A phenylalanine sits between a glutamate and an isoleucine on a strand of the bacterial flagellar protein FlbD. That strand and the neighboring helices form the site for our binder, a 122-residue nanobody. All structures and binding outcomes here are computed, and none has been checked by experiment.

The target sequence: MVILKRINGKEFVLNSDLIEFIEATPDTIVTLTNGKKIVVKETVEEVIDKVINYKREIYKSLLNIGNEV

The starting nanobody, numbered sequentially rather than by an antibody scheme: QVQLVESGGGSVQPGGSLRLSCVVSGYISGVLEVGWFRQVPGKGLEWVSGILWSDGAPYYADSVKGRFTISQDNAKNTVYLQMNSLKPEDTAMYYCAAFDYDEPRRTLRRYWGKGTQVTVSS

Here is the predicted structure of the unmutated complex.
Amino acid sequence: MVILKRINGKEFVLNSDLIEFIEATPDTIVTLTNGKKIVVKETVEEVIDKVINYKREIYKSLLNIGNEV
Amino acid sequence: QVQLVESGGGSVQPGGSLRLSCVVSGYISGVLEVGWFRQVPGKGLEWVSGILWSDGAPYYADSVKGRFTISQDNAKNTVYLQMNSLKPEDTAMYYCAAFDYDEPRRTLRRYWGKGTQVTVSS
Repeated sequence: MVILKRINGKEFVLNSDLIEFIEATPDTIVTLTNGKKIVVKETVEEVIDKVINYKREIYKSLLNIGNEV
Repeated sequence: QVQLVESGGGSVQPGGSLRLSCVVSGYISGVLEVGWFRQVPGKGLEWVSGILWSDGAPYYADSVKGRFTISQDNAKNTVYLQMNSLKPEDTAMYYCAAFDYDEPRRTLRRYWGKGTQVTVSS
């Protein structure tokens, strides 16, 4: 799950597993696996960074059980 | 540009195990993540598991956590899904999928394999 912003600045939560395609034209357009398109304020690279950081946080949570590192 | 070939599907009894393989080939320098989705007839795609390509960090859907293990072999460009304690509700077509970032075009795209069938029945 990642928090993104619509063009009007309103935040929303997106399940990143539903992302099929992201392109810049010059706005960032996220196309979902069901064909729905969402225009977001973030750049393509910013969306990628948010998705990767979220997935790394899931992994850290899996490792953090009984481990203080 | 990215090609994915799954294998390892089949029929097993409840409580059984299967290991799926996904060979990743083509121009893979932009691949960020490889993972597995599944689809039961009459239902939508369900995300199962993924692994970050660069550091091998795995993550799982709650429905498979503790039963499935995703891993990678970088020398073979292969991702594995070890599925243990299989249940009838795990019956589905399993698809390997990869996220690839084409930096010159500034485009992120998910590529799909053709799928491999897993059937769990008593």

The binder's CDR3 loop runs along the target's strand at E20, F21 and I22, while CDR2 meets the helix carrying K55, R56 and Y59. Every change is made in the binder, and each mutant is built on and compared with the incumbent, the best design so far.

What does L52I/P58L/R110K do? By the model, this mutant is far less likely to bind, and it has no reliable pose. Binder L52 and P58 lay against the target's helix, while R110 hydrogen-bonded to the backbone of target S16, D17 and I19. Lysine keeps the charge but lacks arginine's broad fan of donors, a possible cause among the three changes.

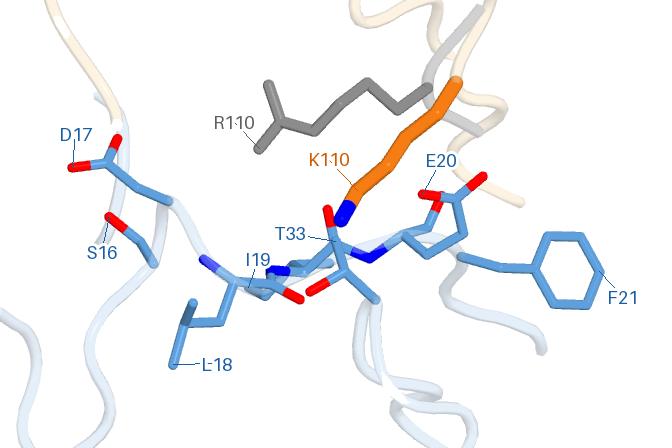
R110K overlaid on the earlier pose near target S16, D17 and I19, with the old side chain gray, the new one orange and target residues blue. Throughout, dashed lines are the polar contacts of just the one model drawn; the text counts only contacts that most of the models share.

How does F99L/P104S/R105P fare? It is predicted to be less likely to bind. Binder F99 touched target I19, and the smaller leucine loses that contact. Positions 104 and 105 make no lasting contact before or after, though moving a proline could reshape CDR3.

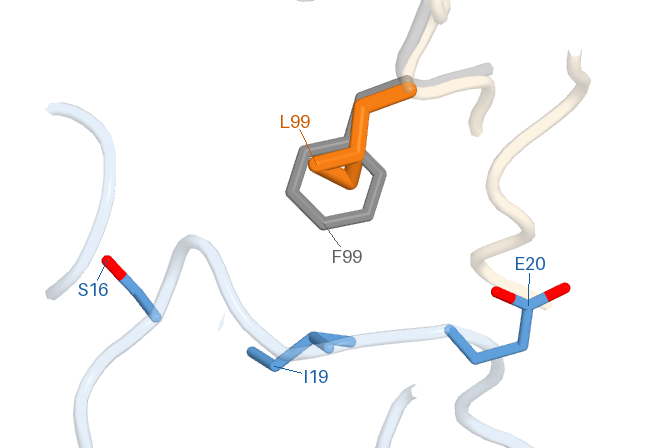
F99L near target S16, I19 and E20.

What about D55E/R109S? The model finds binding far less likely and cannot place the nanobody with confidence. Binder D55 formed a salt bridge with target R56, and R109 rested on target F21. Glutamate may overreach the bridge, or serine may be too short to cover the ring.

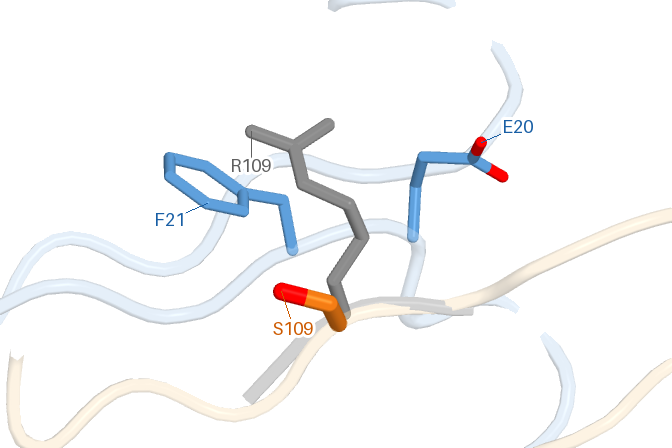
R109S overlaid on the earlier pose beside target E20 and F21.

Where does Y101D/L108F lead? To a mutant far less likely to bind, by the model, with no dependable pose. Binder Y101 hydrogen-bonded to target E45 and leaned on I48, so aspartate would bring like charges together. Binder L108 paired backbones with target I22 and nestled against I22 and I48, where phenylalanine may be too bulky.

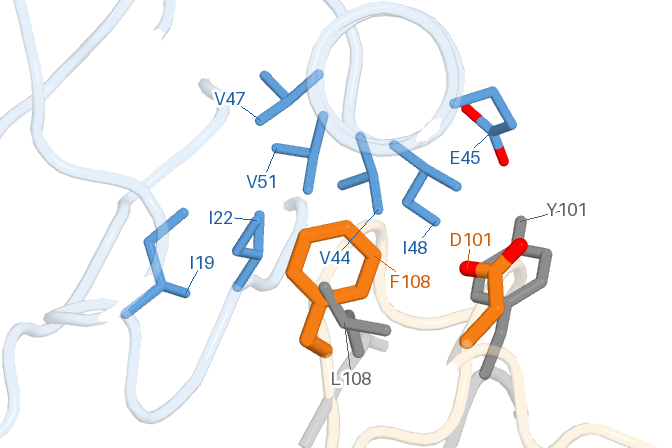
Y101D and L108F overlaid on the earlier pose among target I22, E45 and I48.

And Y101S/R110E? Predicted binding is much less likely, and the pose is uncertain. Serine keeps a hydroxyl but probably cannot reach target E45. Glutamate at 110 cannot donate arginine's side-chain hydrogen bonds, and it would sit near the acidic target residues D17 and E20.

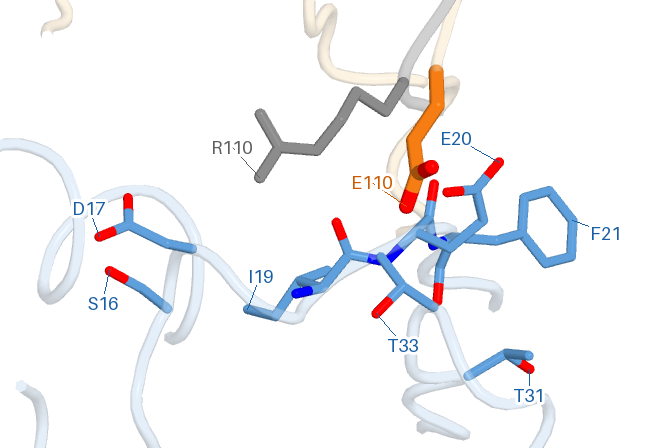
R110E overlaid on the earlier pose near target S16, D17 and E20.

What happens with P58L alone? This mutant is more likely to bind, by the model, and becomes the incumbent. Leucine lies against target Y59 as proline did, perhaps fitting the ring better or freeing the CDR2 backbone. The gain comes despite binder S54 losing its hydrogen bond to target R56. It also points to the other two changes in the first mutant as the trouble there.

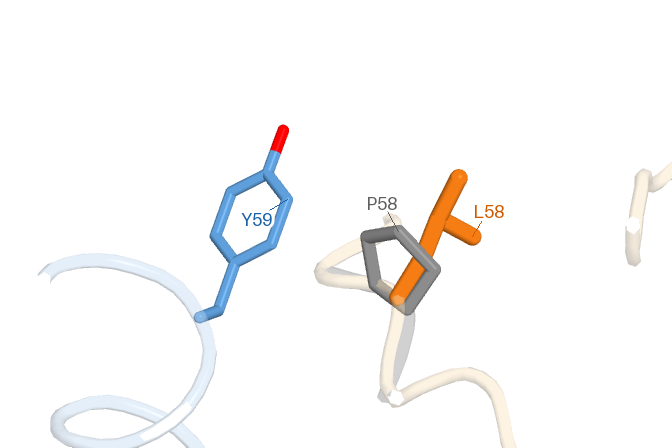
P58L beside target Y59.

How does A57T/Y101G compare? Its modeled chance of binding falls steeply, and no trustworthy pose emerges. Binder A57 touched target Y59, where a branched threonine may crowd. Glycine at 101 removes both the ring that covered target I48 and the hydroxyl that reached E45.

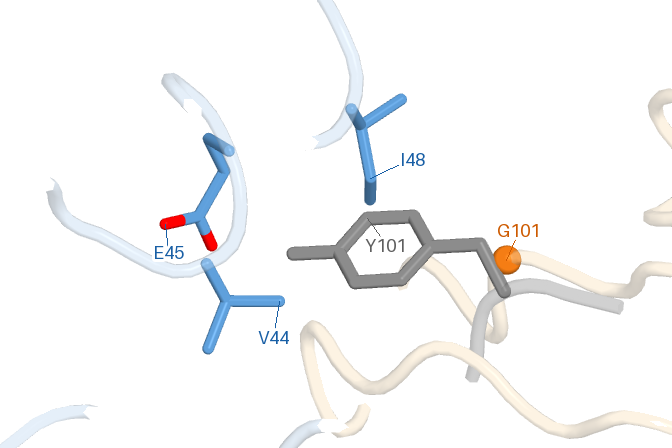
Y101G overlaid on the earlier pose near target V44, E45 and I48.

What does L52F do? It leaves the nanobody far less likely to bind, by the model, and without a clear pose. Binder L52 fitted among target I52, K55 and R56. Both side chains are hydrophobic, so the likely problem is the size and rigid shape of the ring.

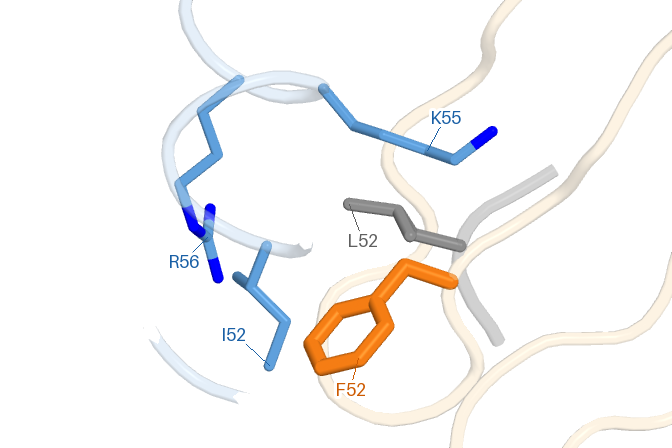
L52F among target I52, K55 and R56.

What is the effect of R110N? Binding is predicted to be far less likely, with the placement unresolved. Asparagine can donate hydrogen bonds, but it is short and neutral. This single change shows that the position matters, probably because arginine has both the reach and the donors for the target backbone at S16, D17 and I19.

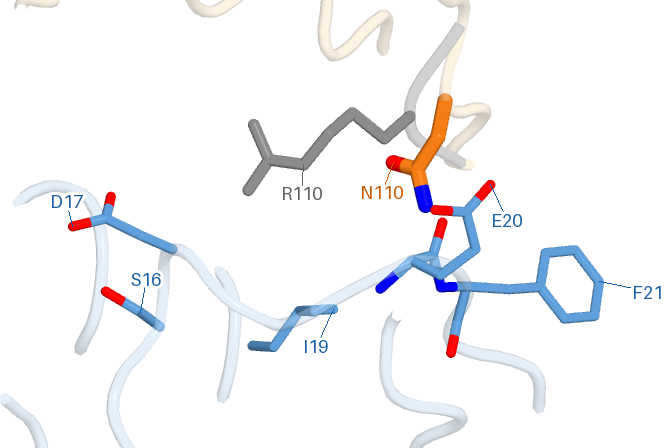
R110N overlaid on the earlier pose near target S16, D17 and I19.

And T107N? The model rates it much less likely to bind and offers no firm pose. Binder T107 lay against target F21 and E23. Asparagine offers less nonpolar surface to the ring and favors different backbone shapes, which might disturb the strand pairing of neighboring binder L108.

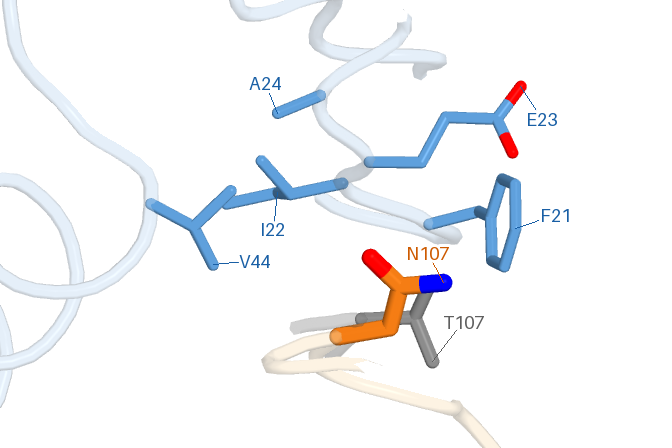
T107N overlaid on the earlier pose beside target F21, I22 and E23.

What comes of L58T/F99S/T107Y? A mutant far less likely to bind, by the model, whose pose is in doubt. Smaller, polar side chains replace those that touched target Y59 and I19, while a large ring arrives beside target F21. Any of these could be responsible.

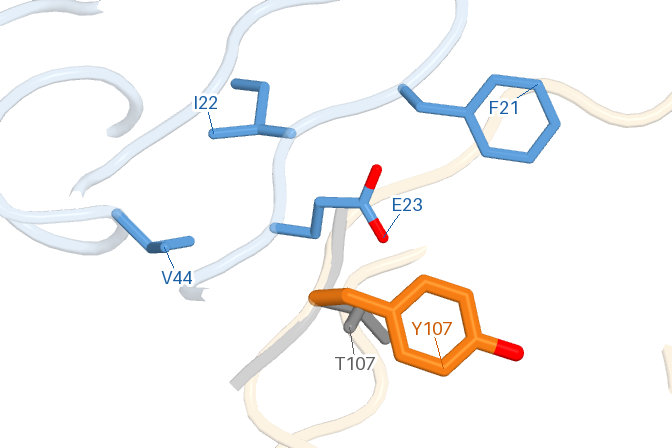
T107Y near target F21, I22 and E23.

How does E103R/R106K/T107Q turn out? It is more likely to bind, by the model, and takes over as incumbent. Binder K106 keeps the salt bridge to target E45, Q107 still touches target F21, and position 103 remains off the interface. Elsewhere, binder Y101 gains contact with target V44, while binder Y59 loses its hydrogen bond to target K55.

Glutamine's longer, flexible chain may suit position 107 where asparagine did not, and the added positive charge may complement the target's glutamates. No change can be credited alone.

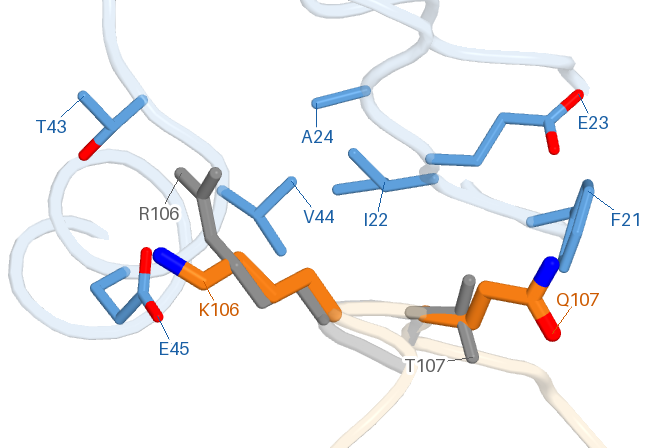
R106K and T107Q near target F21, E23 and E45.

What follows from Y101H/K106V/R109W? The predicted likelihood of binding drops sharply, and the nanobody finds no convincing pose. Histidine is shorter than the tyrosine that spanned target V44, E45 and I48, and valine cannot form a salt bridge with E45. Tryptophan may also crowd target F21.

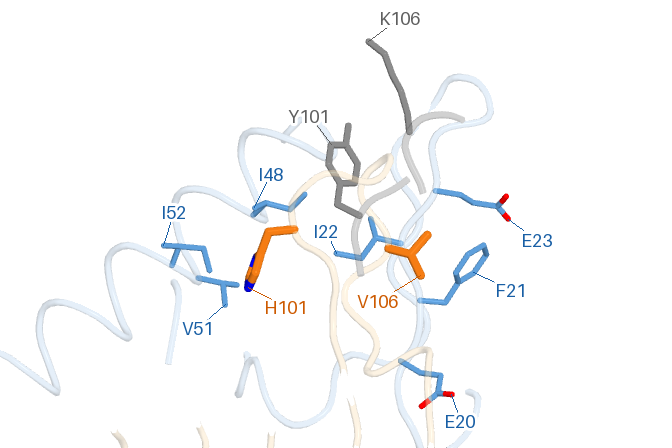
Y101H and K106V overlaid on the earlier pose, with target F21, I22 and I48.

What about G56R/R110G? By the model, binding is far less likely, with no settled pose. Binder G56 only grazed target Y59, and arginine there might strain the CDR2 loop. Glycine at 110 removes the side chain that gripped the target backbone, so the result agrees with the earlier replacements of R110.

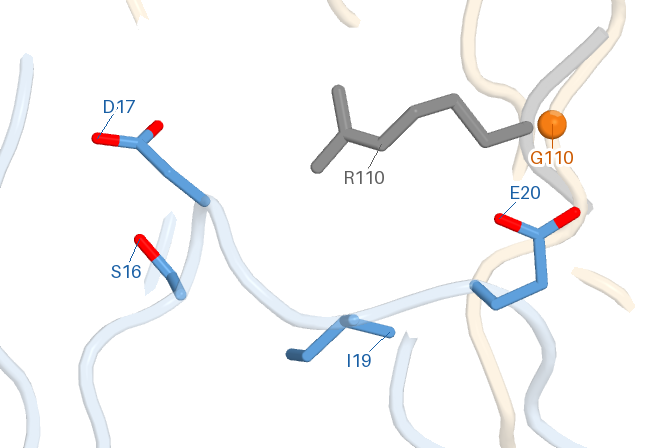
R110G overlaid on the earlier pose near target S16, D17 and I19.

Where does Y59L/F99L stand? The model judges it more likely to bind, making it the incumbent. Binder L59 keeps the tyrosine's contact with target K55 and also reaches target I58, a natural partner for an aliphatic side chain. Binder L99 again loses touch with target I19, so that contact appears dispensable here. The new helix contact may explain the gain, though Y59L is never tried alone.

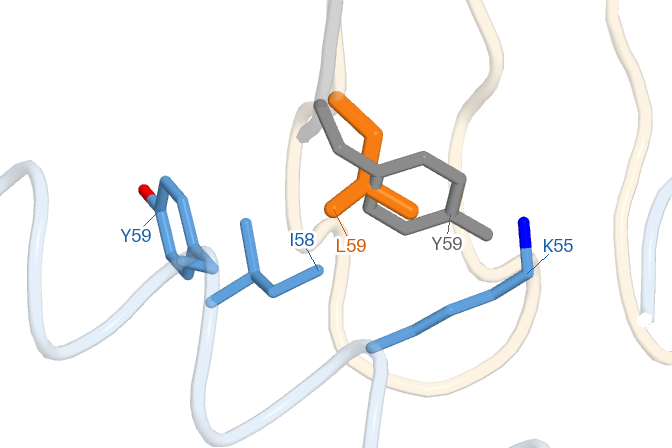
Y59L beside target K55, I58 and Y59.

What does K106E/R109V do? This mutant is far less likely to bind, by the model. In the incumbent, binder K106 now only brushes target I22, E23 and V44. Glutamate makes similarly faint contact but brings negative charge near target E23 and E45. Valine at 109 still touches target F21. Across the interface, binder L52 and L58 lose contact with target I52 and Y59, respectively, which suggests that the whole nanobody shifts.

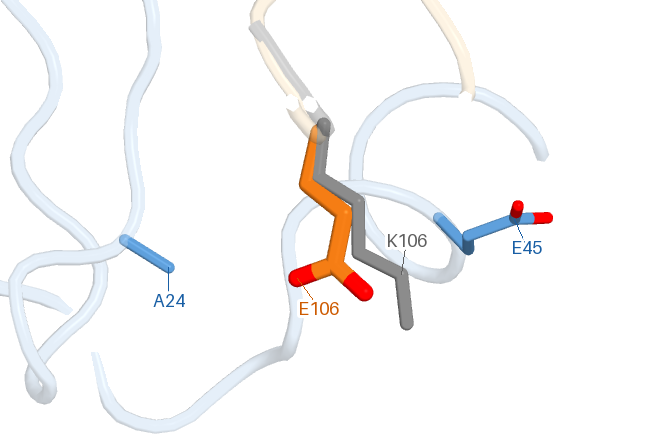
K106E near target A24 and E45.

The best design overall carries P58L/Y59L/F99L/E103R/R106K/T107Q. It has a confidently modeled interface and is predicted to be far more likely to bind than the starting nanobody.

Its sequence: QVQLVESGGGSVQPGGSLRLSCVVSGYISGVLEVGWFRQVPGKGLEWVSGILWSDGALLYADSVKGRFTISQDNAKNTVYLQMNSLKPEDTAMYYCAALDYDRPRKQLRRYWGKGTQVTVSS

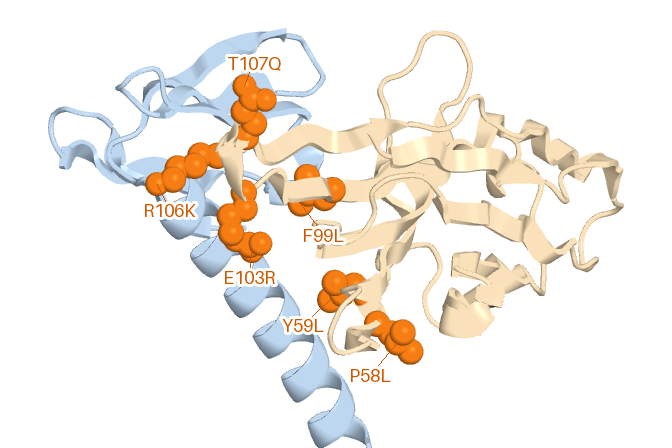
The final complex, with the target pale blue, the binder pale orange and the side chains that differ from the start as orange spheres.

Along the target's strand, the predictions favor backbone pairing, from binder L108 to target I22 and from binder R110 to target E20. They favor arginine at 110, reaching the backbone of target S16 and I19. Target F21 is covered by binder R109 and Q107, and in the final model that glutamine also hydrogen-bonds to target E23. Tyrosine at 101 suits target V44, E45 and I48 by supplying both a ring and a hydroxyl, although it is only ever replaced alongside other changes.

Along the helix, the predictions favor leucines at binder positions 52, 58 and 59, against target I52, K55, I58 and Y59. Binder E33 and D55 supply acidic partners for target K55 and R56. The models argue against phenylalanine at 52, asparagine at 107 and replacing R110. Less certainly, they also disfavor shrinking Y101 or adding acidic side chains to CDR3 near the target's glutamates.